# Fitting a small binder against an FNIp repeat protein

## The starting design

What does the starting binder look like, and how does it sit on its target? The target is an FNIp repeat-containing protein from an unclassified Moumouvirus, and the sequence used here may be one domain of it. The binder is a minibinder of 63 residues.

Target sequence: MYDYNKIKNLPYYSRFKYIKYEACDANIPNNITHLEFGWYFNQPIEGCIPDSVTHLTFGSYFNKPIKGCIFNSVIHLTFGWCFNRPIEGCIPNSVTHLRFGYRFNKPIKECIPNSIIHLTLEENFYEENEKYINPNIIIKTY

Starting binder sequence: MILIFRTDFFEFKLSEDSENGKRLKIRQLVSVSDDDLDEAREIAEGLKKLFSSDPDEIFEVFV

Predicted starting complex, target first:
Amino acid sequence: MYDYNKIKNLPYYSRFKYIKYEACDANIPNNITHLEFGWYFNQPIEGCIPDSVTHLTFGSYFNKPIKGCIFNSVIHLTFGWCFNRPIEGCIPNSVTHLRFGYRFNKPIKECIPNSIIHLTLEENFYEENEKYINPNIIIKTY
Amino acid sequence: MILIFRTDFFEFKLSEDSENGKRLKIRQLVSVSDDDLDEAREIAEGLKKLFSSDPDEIFEVFV
């Protein structure tokens, strides 16, 4: 419907600090920097996340496969409450801030990139998996 | 649909839903000059043209 490829032609485009899209389906515009999927979004995402996105947030109900879906543009990655899919090879080495949701309980051995500086995850899961997490990472639990 | 553009001075929120139609909300974040206000109006007109074939159908609110 909208021609999002023309966002770069907006007056004073160079002054935009960010361009955020709140998605209710997998039809995502190009040239956005912040992508937030809605609370109830739970559709397949293969090929839908543009390589301009630096901040990616999944909503509470999202629980679809993510392998090959998240590009190296992403710096901040947040999973919602229900996400509980395998993550081996899924989190790019660009990510510095990572949050897992309450229900996440999949293996993390060798899945957390060395780029991660901040990791937020559920307290019991952290305690059970602490040995797989670089001790220099700043941990926040909930 | 919600699309948010933010500068140092303004936030432009474009939204569309079945109940309210197309809306552009402009929020001033700090005190600004008259020239800055003119620039915000140019951005708003560009957004309306980009996201509608009839920019007058977009309900604009400046706060």
């Amino acid at each position: 419907m909208y021609d999002y490829n023309k966002i770069k032609n907006l007056p004073y485009y160079s002054r935009f600090k960010y361009i955020k899209y709140e998605a209710c389906d997998a039809n995502i515009p190009n040239n956005i920097t912040h992508l937030e999927f809605g609370w109830y979004f739970n559709q397949p995402i293969e090929g839908c996340i543009p390589d301009s996105v630096t901040h990616l947030t999944f909503g509470s109900y999202f629980n679809k496969p993510i392998k090959g879906c998240i590009f190296n543009s992403v710096i901040h990655l947040t999973f919602g409450w229900c996400f509980n899919r395998p993550i081996e090879g899924c989190i790019p080495n660009s990510v510095t801030h990572l949050r897992f949701g309450y229900r996440f309980n999949k293996p993390i051995k060798e899945c957390i990139p060395n780029s991660i500086i901040h990791l937020t995850l559920e307290e019991n899961f952290y305690e059970e998996n602490e040995k797989y997490i670089n001790p220099n990472i700043i941990i926040k639990t909930y | 649909m919600i699309l948010i553009f933010r500068t140092d001075f303004f936030e432009f929120k474009l939204s569309e839903d079945s109940e309210n139609g197309k809306r552009l909300k402009i929020r001033q974040l700090v005190s600004v000059s008259d020239d800055d206000l003119d620039e915000a109006r140019e951005i708003a007109e560009g957004l309306k043209k980009l996201f509608s074939s009839d920019p007058d159908e977009i309900f604009e609110v400046f706060v």

Structures and outcomes alike are computed, not measured: every effect described below rests on how a structure prediction model scores the interface. Whether any of these designs binds in reality is unknown.

In the model, the binder lays its first strand beside the target strand running from K17 to E22. Binder residues I2, I4 and R6 form backbone hydrogen bonds with target residues E22, K20, and K17 and Y18. Between them, L3 and F5 turn toward a greasy patch: L3 meets target Y4 and Y21, while F5 meets I7, L10, F16 and I19. The binder's first helix covers the neighboring surface. There E39 forms a salt bridge with target R15, E42 and I43 lie against Y12, and L47 and L50 reach L10.

## M1V + T7W

What happens when M1, at the start of the first strand, becomes valine and T7, in the loop just after that strand, becomes tryptophan? This pair is predicted to impair binding, so the starting design remains the incumbent. The contacts don't explain why. V1 keeps target Y21 and adds Y4, W7 still touches R15 and F16 as T7 does, and binder E42 even gains a hydrogen bond to Y12. Perhaps the much larger tryptophan fits poorly in the loop, but the two substitutions are not separated.

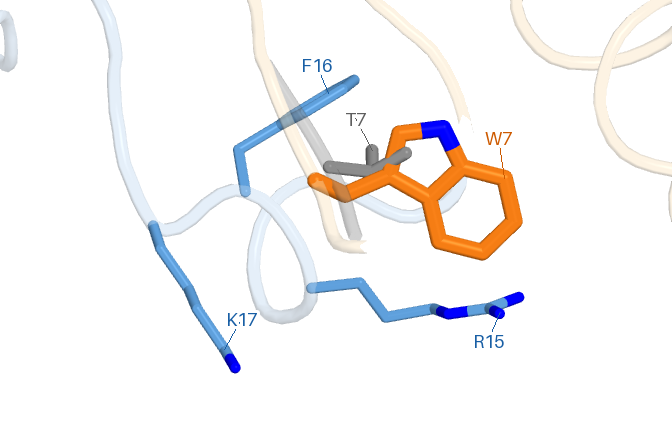
T7W, with the old side chain in gray, the new one in orange and target residues R15, F16 and K17 in blue. In every panel, a dashed line is a polar contact in that particular model; the discussion ignores those that don't recur across predictions.

## I2E + F12L + E42G

What if I2 on the first strand becomes glutamate, F12 on the second strand becomes leucine, and E42 on the helix becomes glycine? The altered design is less likely to bind, by the model, and the incumbent stays. I2 lies against target E22 and shares a backbone hydrogen bond with it, F12 has only slight contact with F16, and E42 rests on Y12. The model places none of the three replacements with confidence. One likely contributor is charge, since E2 would put a second negative group near E22, but this round cannot single it out.

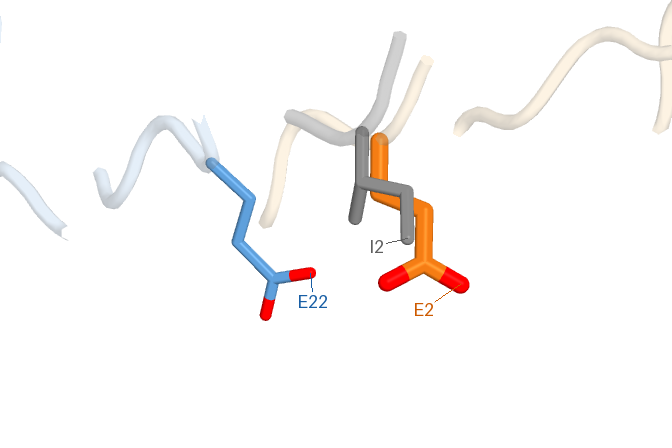
I2E beside target residue E22.

## L3Y + G46F

Can larger aromatic residues serve at position 3, in the middle of the first strand, and at position 46, on the helix? Computed binding goes down, and neither substitution is kept. Y3 actually touches more of the target than L3 does, adding Y2 and P29 to Y4 and Y21, and F46 settles on P11. Elsewhere there are losses: binder F5 and L47 both let go of target L10, and T7 lets go of R15. The added bulk may be pushing neighboring residues out of place, though the round doesn't show which aromatic is responsible.

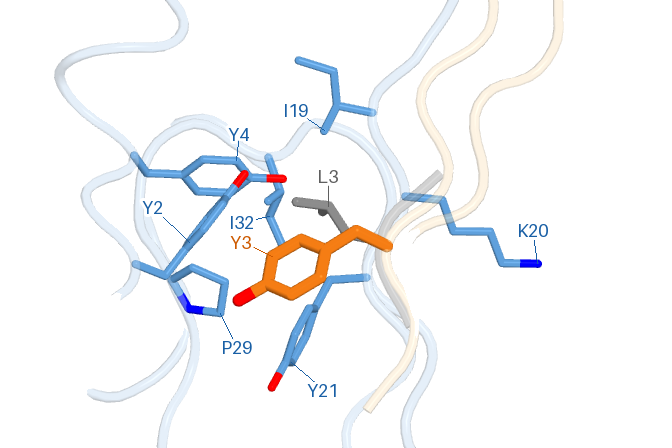
L3Y among target residues Y2, Y4, Y21 and P29.

## I2T + L3F + G46S

What about threonine at position 2, phenylalanine at position 3 and serine at position 46? The combination is predicted to improve binding, and all three substitutions carry forward in a new incumbent. T2 keeps both the backbone hydrogen bond and the contact with target E22. F3 holds Y4 and Y21 and adds I7 and P29, while S46 gains a firmer contact with P11. Binder E42 also picks up a hydrogen bond to Y12. A plausible reason is the wider nonpolar contact made by F3, but the three changes arrive together and the credit can't be divided.

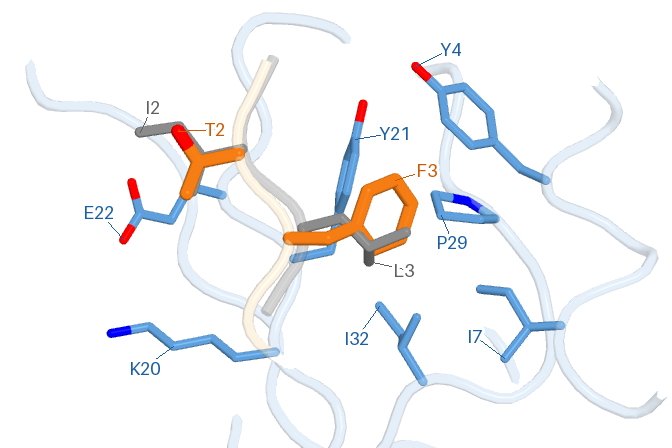
L3F and I2T, with target residues Y4, I7, Y21, E22 and P29.

## T2R + E39M

Does it matter if T2 becomes arginine, opposite target E22, while E39 on the helix becomes methionine? By the model, binding is about the same, and the incumbent stays as it is. R2 keeps the backbone hydrogen bond and adds a salt bridge with E22. M39 still touches Y12 but loses the salt bridge that E39 makes with R15. One charge pair is gained and another lost, which may be why the result is so even.

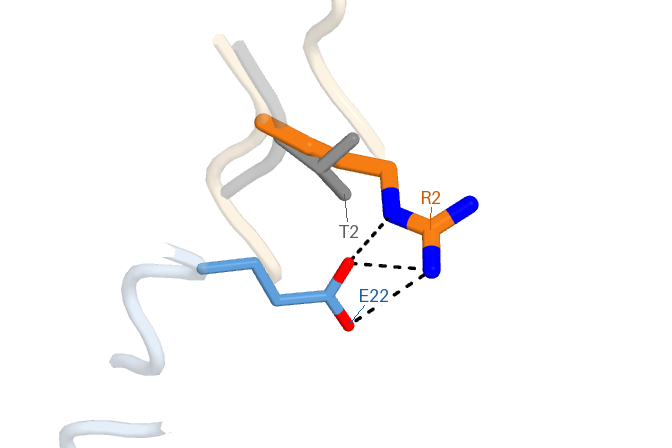
T2R beside target residue E22.

## L50F

What does phenylalanine do in place of L50, near the end of the helix's contact with the target? This single substitution is predicted to improve binding, and it joins the incumbent. F50 touches the same target residues as L50 does: K6, I7 and L10. Around it, binder S46 gains contact with Y12, while F5 loses I7 and E39 loses Y12. The contact list alone doesn't account for the gain, though a larger nonpolar ring may fill the space beside I7 and L10 more fully.

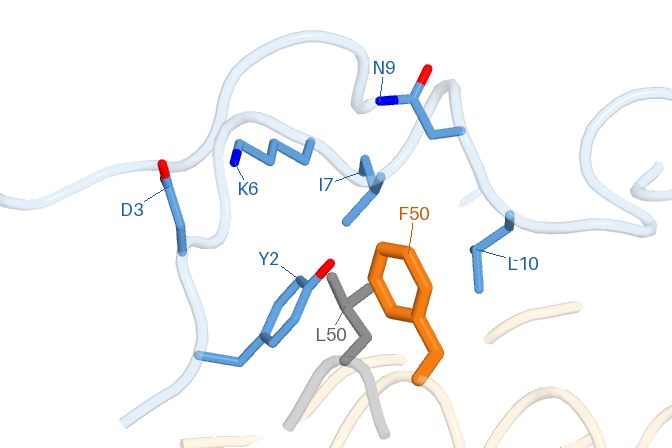
L50F near target residues K6, I7 and L10.

## F3N + R6Q + F50Y

What if three contact positions turn more polar or change character at once, with F3 becoming asparagine, R6 glutamine and F50 tyrosine? The result is expected to be a far weaker binder, and the incumbent is unchanged. N3 keeps only Y21 of the four target residues F3 touches, losing Y4, I7 and P29. Q6 preserves everything R6 does, including the hydrogen bond to Y18. Y50 swaps K6 for Y2 and still reaches I7 and L10. The small, polar asparagine in a greasy spot is a likely part of the problem, although F50Y may contribute too.

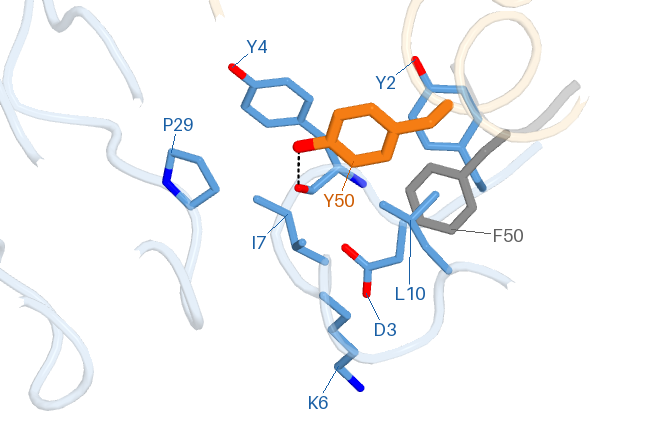
F50Y near target residues Y2, I7 and L10.

## F51M

How much depends on F51, next to F50 on the helix? Very little, it seems: the methionine version is predicted to bind about as well as the incumbent, which stays in place. F51 has only a light touch on target I7 and L10, and M51 has no lasting contact at all. Binder E39 regains Y12 while S46 loses it. With so little contact at stake, a neutral result is unsurprising.

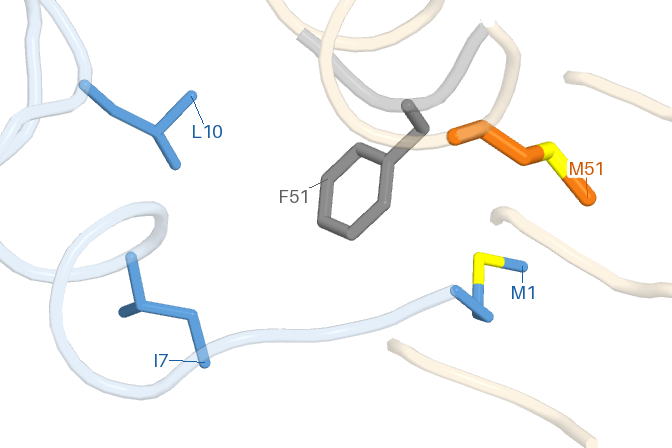
F51M near target residues I7 and L10.

## F3H + R6S

Can histidine stand in for F3 while serine replaces R6 on the same strand? Computed binding goes down sharply, and neither substitution is kept. H3 retains Y21 but loses Y4, I7 and P29. S6 keeps its backbone hydrogen bonds with K17 and Y18 and still touches Y18, but the side-chain hydrogen bond to Y18 is gone. Histidine is aromatic but more polar than phenylalanine, which may suit this nonpolar pocket poorly; the share due to R6S remains open.

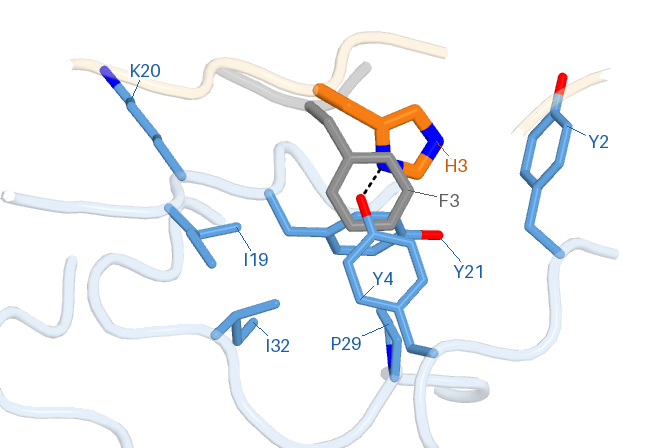
F3H among target residues Y4, Y21 and P29.

## F3G + T7Y + S46Y

What follows from removing the side chain at F3 and placing tyrosine at both T7 and S46? This version is much less likely to bind, by the model, so the incumbent holds. F3 reaches Y4, I7, Y21 and P29; T7 touches R15 and F16; S46 rests on P11 and Y12. None of the three new residues is placed confidently. Glycine has no side chain to replace the nonpolar contact of F3, a probable cause, but the added tyrosines can't be cleared.

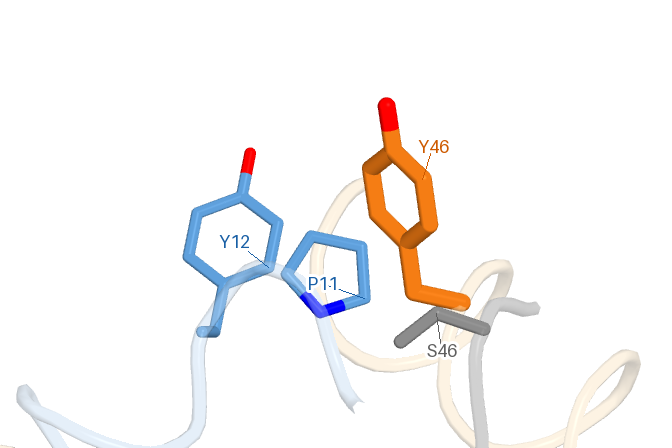
S46Y near target residues P11 and Y12.

## M1N + E11Y

Would a polar residue at the start of the first strand help, with M1 becoming asparagine while E11 on the second strand becomes tyrosine? The pair is expected to make a weaker binder, and the incumbent stays. N1 gains hydrogen bonds to target Y21 and to the backbone of C24, yet loses the contact M1 has with Y4. E11 makes only slight contact with Y18, and Y11 makes none that lasts. New hydrogen bonds evidently don't guarantee a better prediction; perhaps they don't repay the lost nonpolar contact.

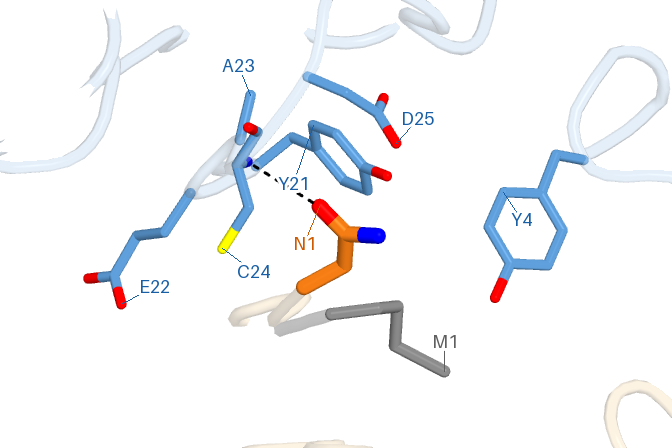
M1N near target residues Y4, Y21 and C24.

## R6V + K49P

What if R6, at the end of the first strand's pairing, becomes valine, and K49, on the helix but away from the target, becomes proline? The double change is predicted to improve binding, and both substitutions enter the incumbent. V6 keeps the backbone hydrogen bonds with K17 and Y18 and its contact with Y18, giving up only the side-chain hydrogen bond. Neither K49 nor P49 has steady contact with the target, while binder M1 gains Y21. Valine's nonpolar, branched side chain may suit the strand beside Y18, but any effect of proline on the binder itself is hidden from the contacts.

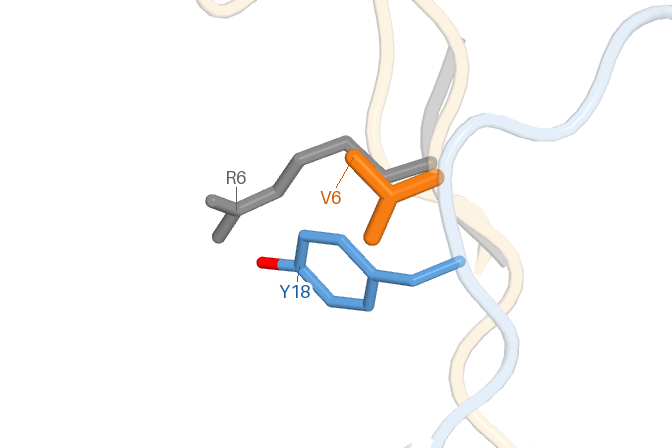
R6V beside target residue Y18.

## I4D + I43V

Can I4 on the central strand become aspartate while I43 on the helix shrinks to valine? Binding is predicted to suffer, and the incumbent is kept. D4 retains the backbone hydrogen bonds with target K20 but loses its side-chain contact there, and no salt bridge appears despite the opposite charges. V43 touches Y12 and F16 just as I43 does. The lost contact at position 4 is the likelier reason, though the round doesn't isolate it.

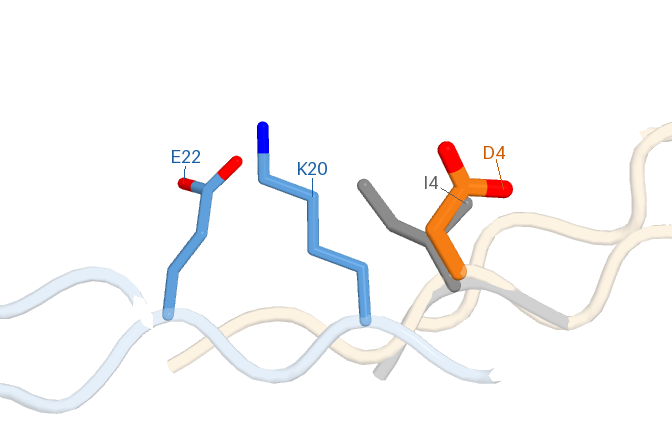
I4D near target residues K20 and E22.

## F5W

Is a larger aromatic welcome at F5, in the greasy center of the strand? On its own, this substitution is predicted to impair binding badly, and F5 stays. W5 still meets F16 and I19 but loses L10, and binder D8 loses K17. Tryptophan is probably too large for the space that phenylalanine occupies.

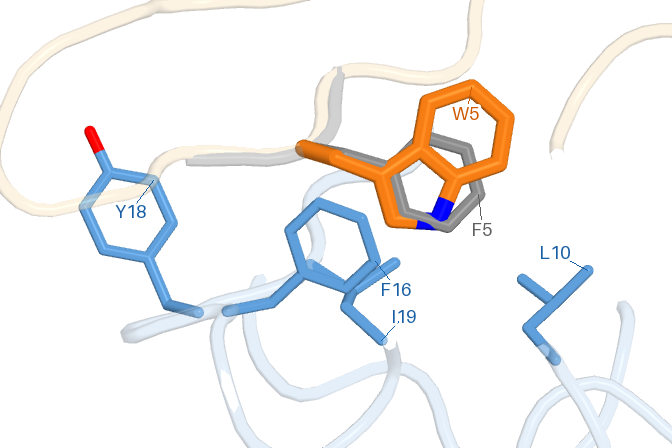
F5W near target residues L10, F16 and I19.

## F5E

And what if the same F5 becomes glutamate? Again the incumbent survives: the variant is expected to be a far weaker binder. F5 touches L10, F16 and I19, whereas E5 has no reliably modelled position. A negative charge is a poor match for such nonpolar surroundings, and here no other substitution shares the blame.

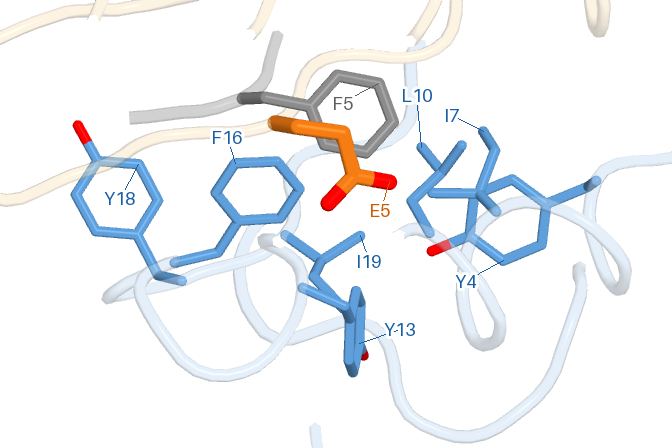
F5E among target residues L10, F16 and I19.

## M1L + E42Q + F50V

What happens when M1 becomes leucine, E42 glutamine and F50 valine? Computed binding goes down by a wide margin, and none of the three is adopted. L1 keeps Y2 and Y21, and Q42 keeps both its hydrogen bond to Y12 and its contact there. V50 holds L10 but loses I7, while binder L47 gains F16. The smaller side chain at position 50 is the most visible loss, so it is the leading suspect, not a proven cause.

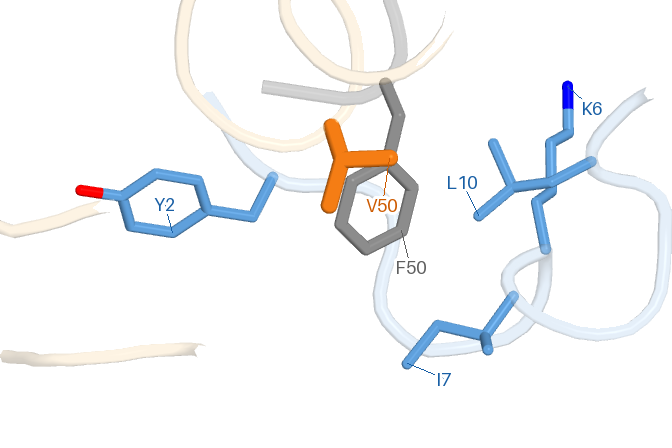
F50V near target residues I7 and L10.

## The final design

Which design stands at the end? It is the incumbent carrying I2T + L3F + G46S + L50F + R6V + K49P, predicted to bind far better than the starting design, with a confidently modelled interface.

Final binder sequence: MTFIFVTDFFEFKLSEDSENGKRLKIRQLVSVSDDDLDEAREIAESLKPFFSSDPDEIFEVFV

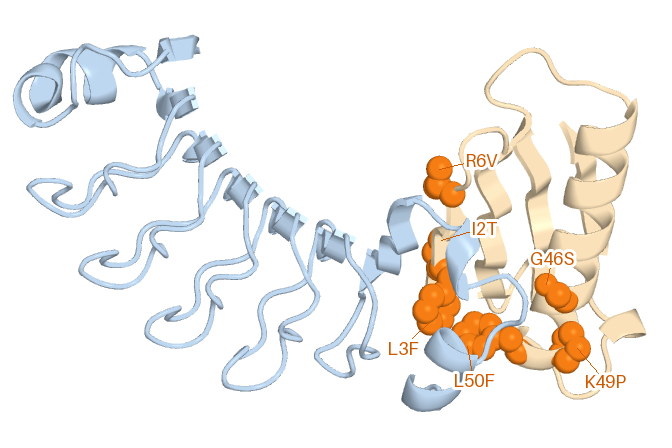
The whole final complex, with the target in pale blue, the binder in pale orange and the side chains that differ from the start as orange spheres.

## What this target wants from a binder

Which positions carry the interface, and what does each need? The predictions favor a first strand that pairs with target K17 to E22, with nonpolar side chains filling the patch beside it. The clearest lesson is at position 5: phenylalanine is favored, and both tryptophan and glutamate fail on their own. Position 50 also favors phenylalanine, which beats leucine in a clean comparison; tyrosine and valine appear only in losing combinations.

Position 3 seems to want phenylalanine as well. Asparagine, histidine and glycine all accompany large losses there, and tyrosine a smaller one, but always alongside other changes. Along the strand, threonine at 2, isoleucine at 4 and valine at 6 are compatible with the backbone pairing. Arginine at 2 looks tolerable opposite E22, while glutamate there and aspartate at 4 are best avoided, with the caution that neither is tested alone.

On the helix and the loop, modest side chains look safer: serine at 46 and threonine at 7, since bulky aromatics at either place occur only in losing sets. E39 can pair with R15 and E42 can bond with Y12, though neither is shown to be essential. Position 51 matters little. Above all, the predictions favor side chains that fit the greasy patch over those that simply add contacts or hydrogen bonds.